Engineer: Which surface of the flagellar transcriptional regulator FlhD does this 93-residue minibinder cover?

The target is: MNSSQILAEIREANMSYLMLAQALLRTDRAAALERLGIAEEAAYLIEHMSPPQLVKVASGNTLLCRIRLSDDLVWELITHHGSARDALAAGSAGDRRAA

The starting binder is: SPNARLIIRSIPKLMKIILGLLGAEEVIKKVEKAAEKYKRTGSVSEFVKDGREIVELLKEVADSAEDPNSFDVRLGYNFYEASLEDIRLLEQQ

The two are predicted to dock like this:
């Protein structure tokens, strides 16, 4: 396992997240805010970033997104061995925020 | 460059999600081939060529949709525009 490979994967995950978030915000801001669970200020910044700005923000050494799931949903996912990313991609994230 | 690599590795992931929402499985196969070619060759110029083709196919898929005002179609158009910006950035490198 290579530290450089881990950082590359983190940066790639960050970039994919930001690009998706930006596309959602430009398509339907209210729906995007619900799906992303981010503050209005962050949404405004992400929506208006240029490609070089997205790359700069994505290129940090820490993952930008955080788990939004309640403890109950985390337990359910562990027992099914499912991917939280796949679950979020399936559009169920909003339903899982209700706590 | 590191910046080009980050963009090129991220576009295919999102393109596949959006094409999947639009039901365009054949175009997803082209996206996968372009991503795999880049992994093998590291060639930004080849990815730009492949990416231009794929971005135009995304627009054609969106243009062919039955409901042009659906969220999925509008997302497709917005990602088409964003991808053109990314490809232009890659060409300048």

Analyst: Binder helices 1 and 4 cover a mostly helical surface. Target Met15, Met19, Leu20, Ala23 and Leu24 form a hydrophobic strip, with Glu12 at one end and Arg26 and Thr27 at the other. Target Pro51, Pro52 and Val55 lie alongside. Every structure and binding outcome here comes from computation, not experiment.

Engineer: What does E85Y do on helix 4?

Analyst: It is predicted to be harmless, with no gain, so the starting design stays. Tyrosine rests against target Pro51 as glutamate does, while binder Leu89 loses contact with target Pro52.

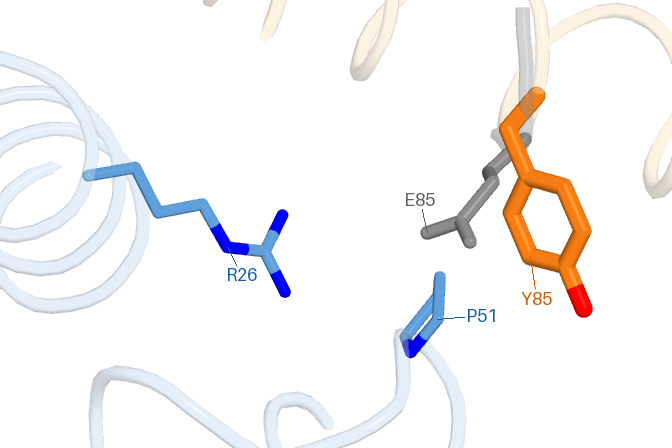
E85Y is shown with the old side chain in gray, the new one in orange, and target Arg26 and Pro51 in blue. These views use one predicted model apiece and draw its polar contacts as dashes; only those that persist from model to model count as bonds in the text.

Engineer: And A82V, a turn away?

Analyst: That is expected to hurt badly. Binder Ala82 only grazes target Arg26, and the mutant has no reliable docked structure. There may be too little room for a branched side chain.

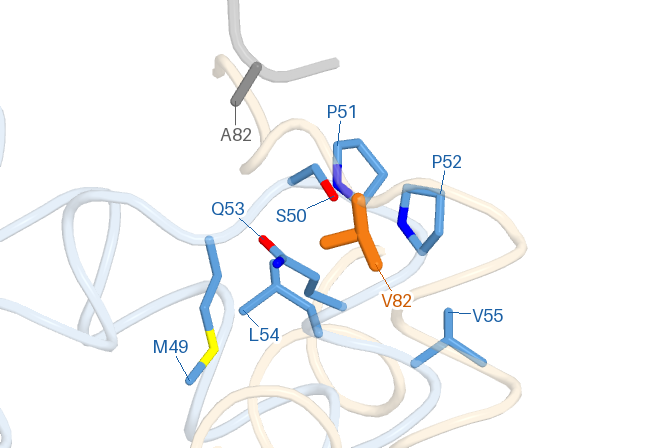
A82V is overlaid on the earlier design's pose near target Pro51, Leu54 and Val55.

Engineer: How does F71R fare?

Analyst: It is predicted to be harmful. Phe71, on binder helix 4, lies against target Leu24, Thr27 and Asp28. The mutant's placement is uncertain, but a flexible, charged arginine probably covers that patch less well than a nonpolar ring.

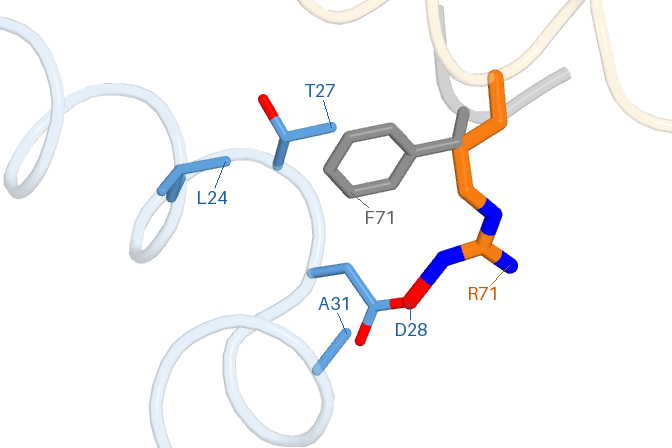
F71R appears beside target Leu24, Thr27 and Asp28.

Engineer: What about I7E on helix 1?

Analyst: It is predicted to destabilize the complex severely, leaving no dependable binding arrangement. Binder Ile7 meets target Val55, and a carboxylate there would likely give up water without finding a polar partner.

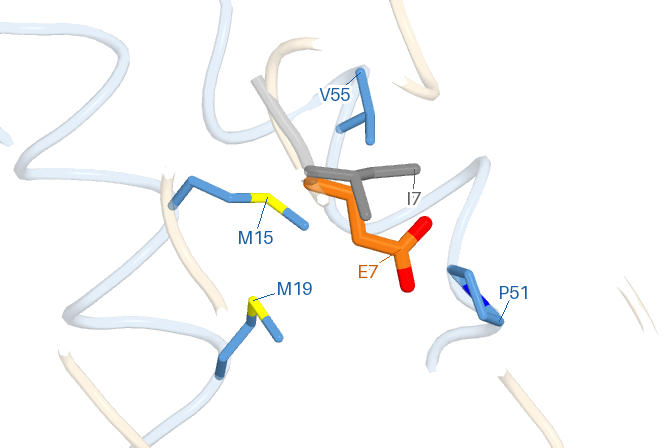
I7E is drawn with target Met15, Met19 and Val55.

Engineer: Next door, what does L6F do?

Analyst: This substitution is predicted to be very damaging. Binder Leu6 nestles among target Arg11, Glu12, Met15 and Val55. The mutant cannot be placed reliably, perhaps because a rigid ring fits that space poorly despite being hydrophobic.

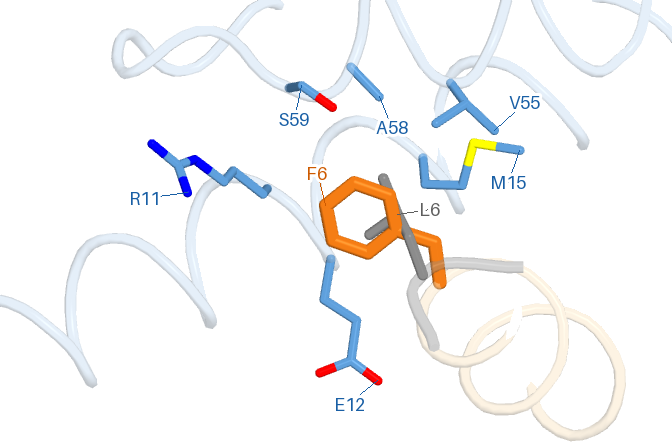
L6F sits among target Arg11, Glu12, Met15 and Val55.

Engineer: And L6M/R74L together?

Analyst: The pair is expected to hurt, and its docking is uncertain. Arg74, on binder helix 4, touches target Thr27 and hydrogen-bonds to its backbone, a bond leucine's side chain cannot make. Binder Leu6 changes too, so this mutant alone cannot assign blame.

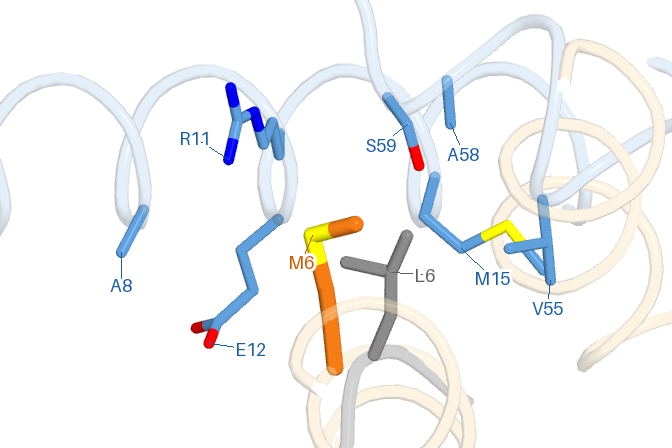
L6M is overlaid on the earlier design's pose near target Arg11, Met15 and Val55.

Engineer: What happens with K13M/F79W?

Analyst: It is predicted to be highly damaging, with no trustworthy bound structure. On helix 1, methionine cannot keep binder Lys13's salt bridge to target Glu12. On helix 4, tryptophan enlarges binder Phe79, which contacts target Met19. Lost charge, added bulk or both could be responsible.

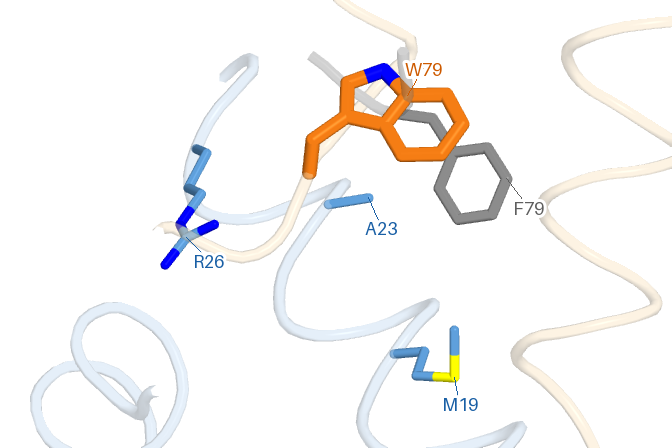
F79W is laid onto the earlier design's pose beside target Met19, Ala23 and Arg26.

Engineer: How about N78Y on helix 4?

Analyst: Tyrosine there is expected to hurt greatly. Binder Asn78 leans on target Arg26 and hydrogen-bonds to Thr27. No clear binding mode emerges for the mutant, whose ring may be too large for the space.

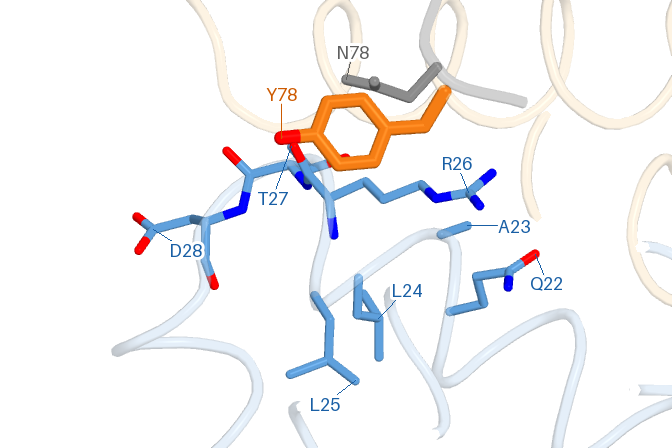
N78Y is superimposed on the earlier design's pose near target Ala23, Arg26 and Thr27.

Engineer: What does L6M do alone?

Analyst: It is predicted to be tolerated, without improvement, so leucine stays. Methionine keeps target Arg11 and Met15 but loses Glu12 and Val55. Meanwhile, target Ser16 gains a hydrogen bond from binder Ser10 and contact with binder Leu14. A flexible chain seems to adapt where phenylalanine cannot, and R74L now looks the likelier cause of the L6M/R74L loss.

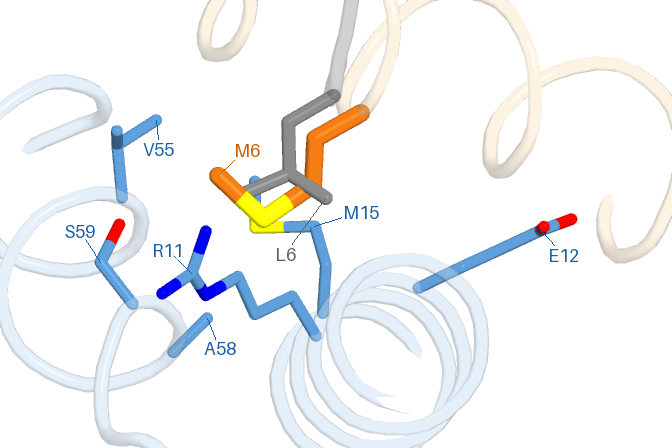
L6M is shown with target Arg11, Glu12, Met15 and Val55.

Engineer: And I7V/N78A?

Analyst: Together they are predicted to destabilize the complex, and its geometry is unresolved. Both shorten binder side chains, one facing target Val55 and the other Arg26 and Thr27, so either could cost useful contact.

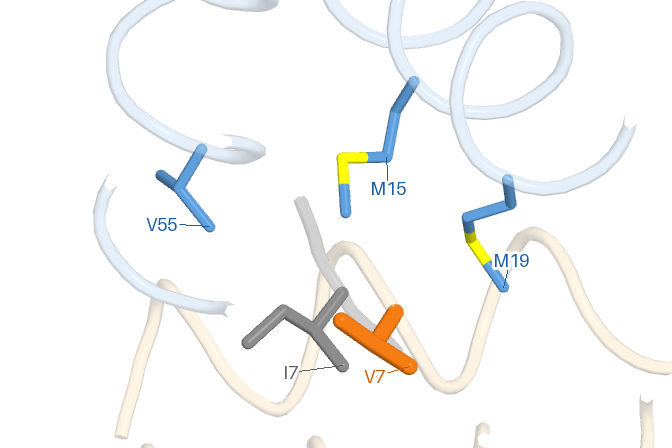
I7V appears with target Met15, Met19 and Val55.

Engineer: What about I11T on helix 1?

Analyst: It is expected to make little difference and is not kept. Binder Ile11 only brushes target Met19. Threonine makes fuller contact, but binder Phe79 loses its own contact with Met19, possibly an even trade.

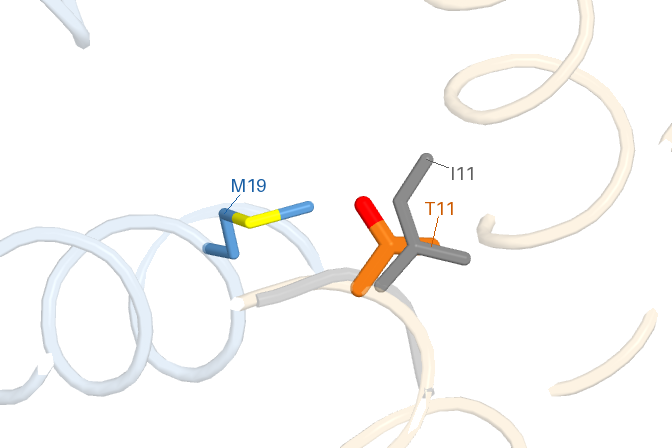
I11T is drawn beside target Met19.

Engineer: How does F71W turn out?

Analyst: It is predicted to be very harmful, with no convincing placement. Since arginine also fares poorly, the patch at target Leu24, Thr27 and Asp28 seems to favor phenylalanine's size as well as its nonpolar character.

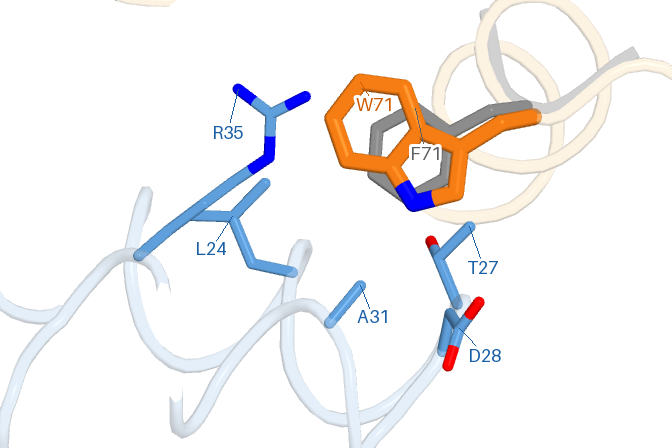
F71W is shown near target Leu24, Thr27 and Asp28.

Engineer: And N78A by itself?

Analyst: It is expected to hurt, and the docking is again uncertain. Alanine cannot hydrogen-bond to target Thr27 through its side chain and may be too short to reach Arg26. That could account for the I7V/N78A result, leaving the effect of I7V unknown.

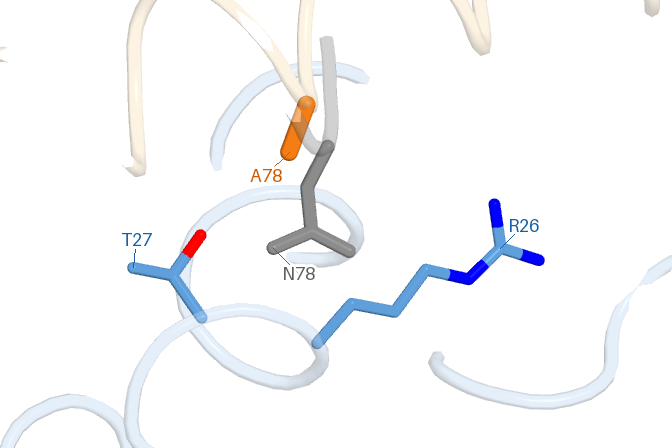
N78A appears next to target Arg26 and Thr27.

Engineer: What does I11W do?

Analyst: It is predicted to be helpful, and this mutant becomes the best design so far. Tryptophan settles against target Met19, which isoleucine scarcely reaches, while binder Phe79 loses that contact. Threonine makes the same exchange without benefit, so the broad ring probably covers the methionine better.

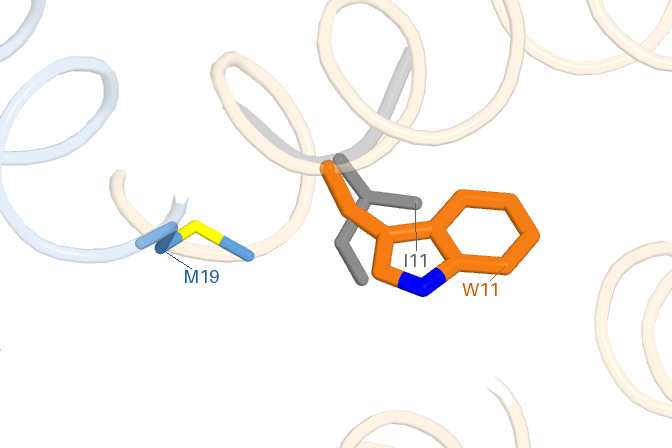
I11W is shown beside target Met19.

Engineer: With Trp11 carried forward, what about N78V/L89Y?

Analyst: The pair is predicted to stabilize the complex greatly, and both join the best design so far. In the Trp11 design, binder Asn78 contacts only target Arg26, without the Thr27 hydrogen bond, whereas valine meets Ala23, Arg26 and Thr27. It may fill a space that alanine underfills and tyrosine overfills. Farther along helix 4, binder Tyr89 lies on target Pro51 and Pro52 as leucine does, and binder Glu85 gains a salt bridge to target Arg26. Neither substitution can take sole credit.

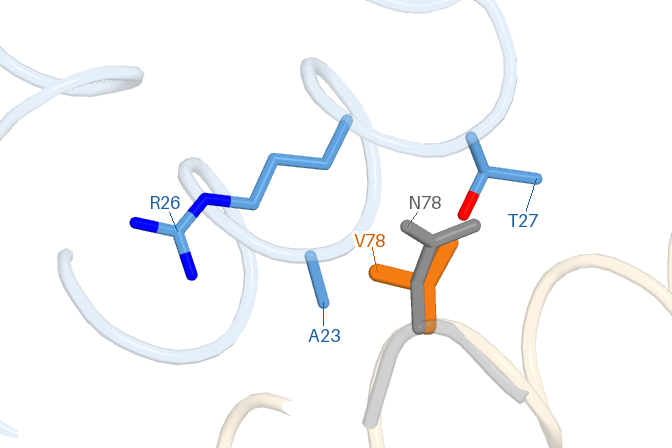
N78V is drawn with target Ala23, Arg26 and Thr27.

Engineer: On that design, how does L6G fare?

Analyst: Glycine is predicted to be severely damaging. Binder Leu6 contacts target Arg11, Glu12 and Met15 here, while glycine merely skims Met15. It probably leaves a gap and may also loosen helix 1.

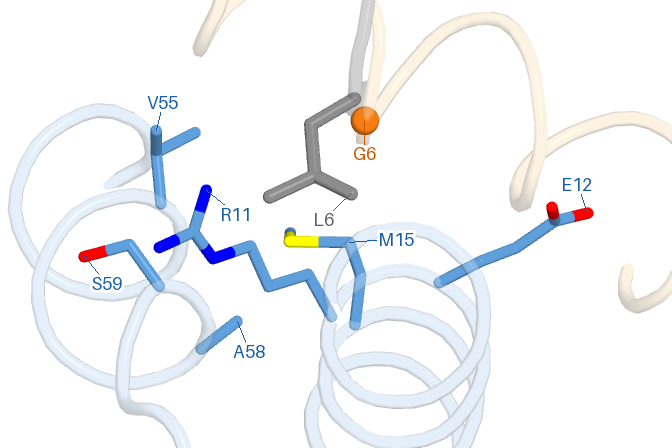
L6G appears among target Arg11, Glu12, Met15 and Val55.

Engineer: And R9M on the same helix?

Analyst: It is predicted to be harmless but no better, so arginine stays. Methionine keeps binder Arg9's contact with target Glu12 and loses the salt bridge. That bridge seems dispensable, perhaps because binder Lys13 can also pair with Glu12.

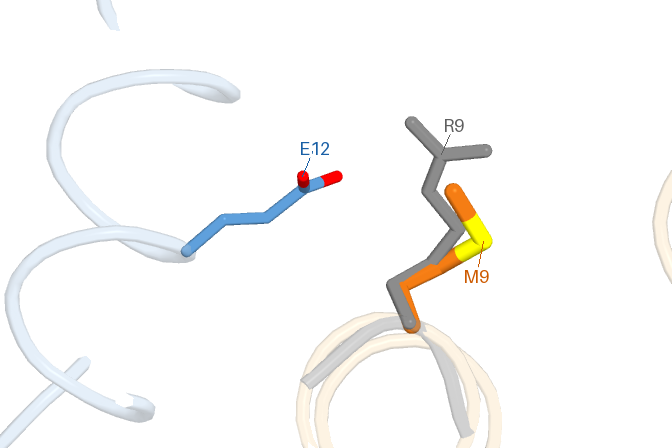
R9M is shown next to target Glu12.

Engineer: What happens with L14V?

Analyst: Valine is predicted to be advantageous and enters the best design so far. On helix 1, it retains binder Leu14's contacts with target Met19 and Leu20 and adds Ser16. Binder Ile7 also gains target Met19, and binder Leu75 gains target Leu24. The shorter side chain may let both helices sit closer.

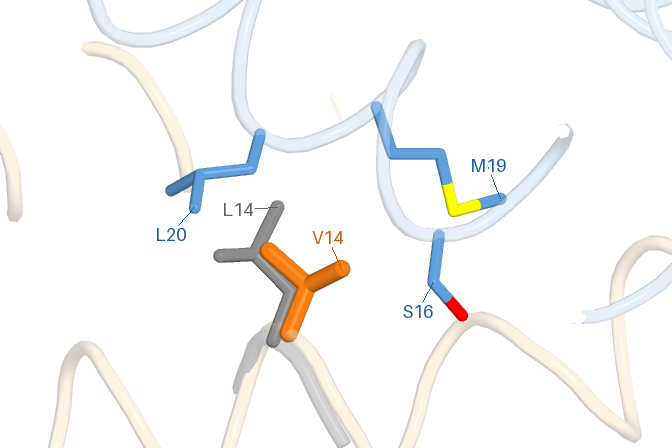
L14V is drawn with target Ser16, Met19 and Leu20.

Engineer: And A82W on top of that?

Analyst: It is expected to hurt badly, so alanine stays. Where binder Ala82 hardly reaches target Arg26, tryptophan contacts target Met19, Gln22 and Leu54 and hydrogen-bonds to Gln22. Those added contacts do not explain the loss, though together with A82V the result suggests that bulk here disturbs the fit.

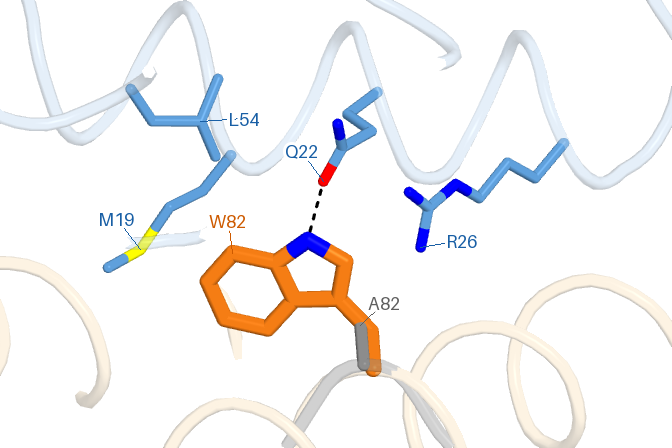
A82W appears among target Met19, Gln22, Arg26 and Leu54.

Engineer: Which design is best overall?

Analyst: The one carrying I11W/L14V/N78V/L89Y. Together these substitutions are expected to help greatly relative to the start, and the interface is modelled with confidence.

Its sequence is: SPNARLIIRSWPKVMKIILGLLGAEEVIKKVEKAAEKYKRTGSVSEFVKDGREIVELLKEVADSAEDPNSFDVRLGYVFYEASLEDIRYLEQQ

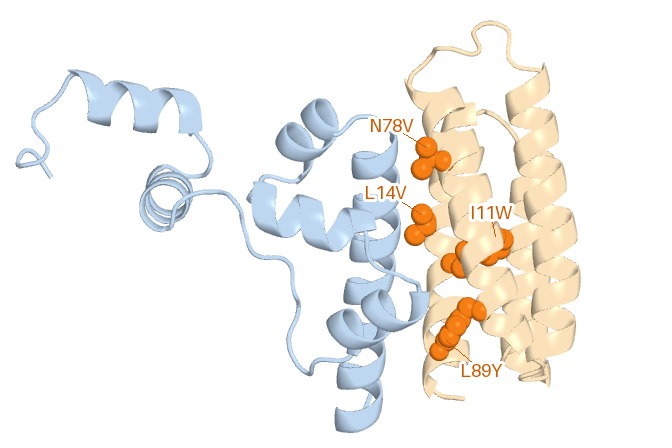
The whole final complex shows the target in pale blue, the binder in pale orange and the side chains that differ from the start as orange spheres.

Engineer: So what does this target want from a binder?

Analyst: The predictions favor closely sized nonpolar side chains along the hydrophobic strip. On binder helix 1, that means leucine or methionine at 6 against target Met15, isoleucine at 7 against target Val55, and tryptophan at 11 with valine at 14 around target Met19.

On helix 4, they favor binder Phe71 and Leu75 over target Leu24 and Thr27, plus compact Val78 in combination with Tyr89, which covers the target's prolines. At the polar edges, binder Arg74's bond to the target Thr27 backbone looks worth keeping. Binder Lys13 and Glu85 pair with target Glu12 and Arg26 respectively, though neither bridge is shown to be essential.

The predictions disfavor charge at binder positions 7 and 71, phenylalanine or glycine at 6, tryptophan at 71, alanine or tyrosine at 78, and added bulk at 82.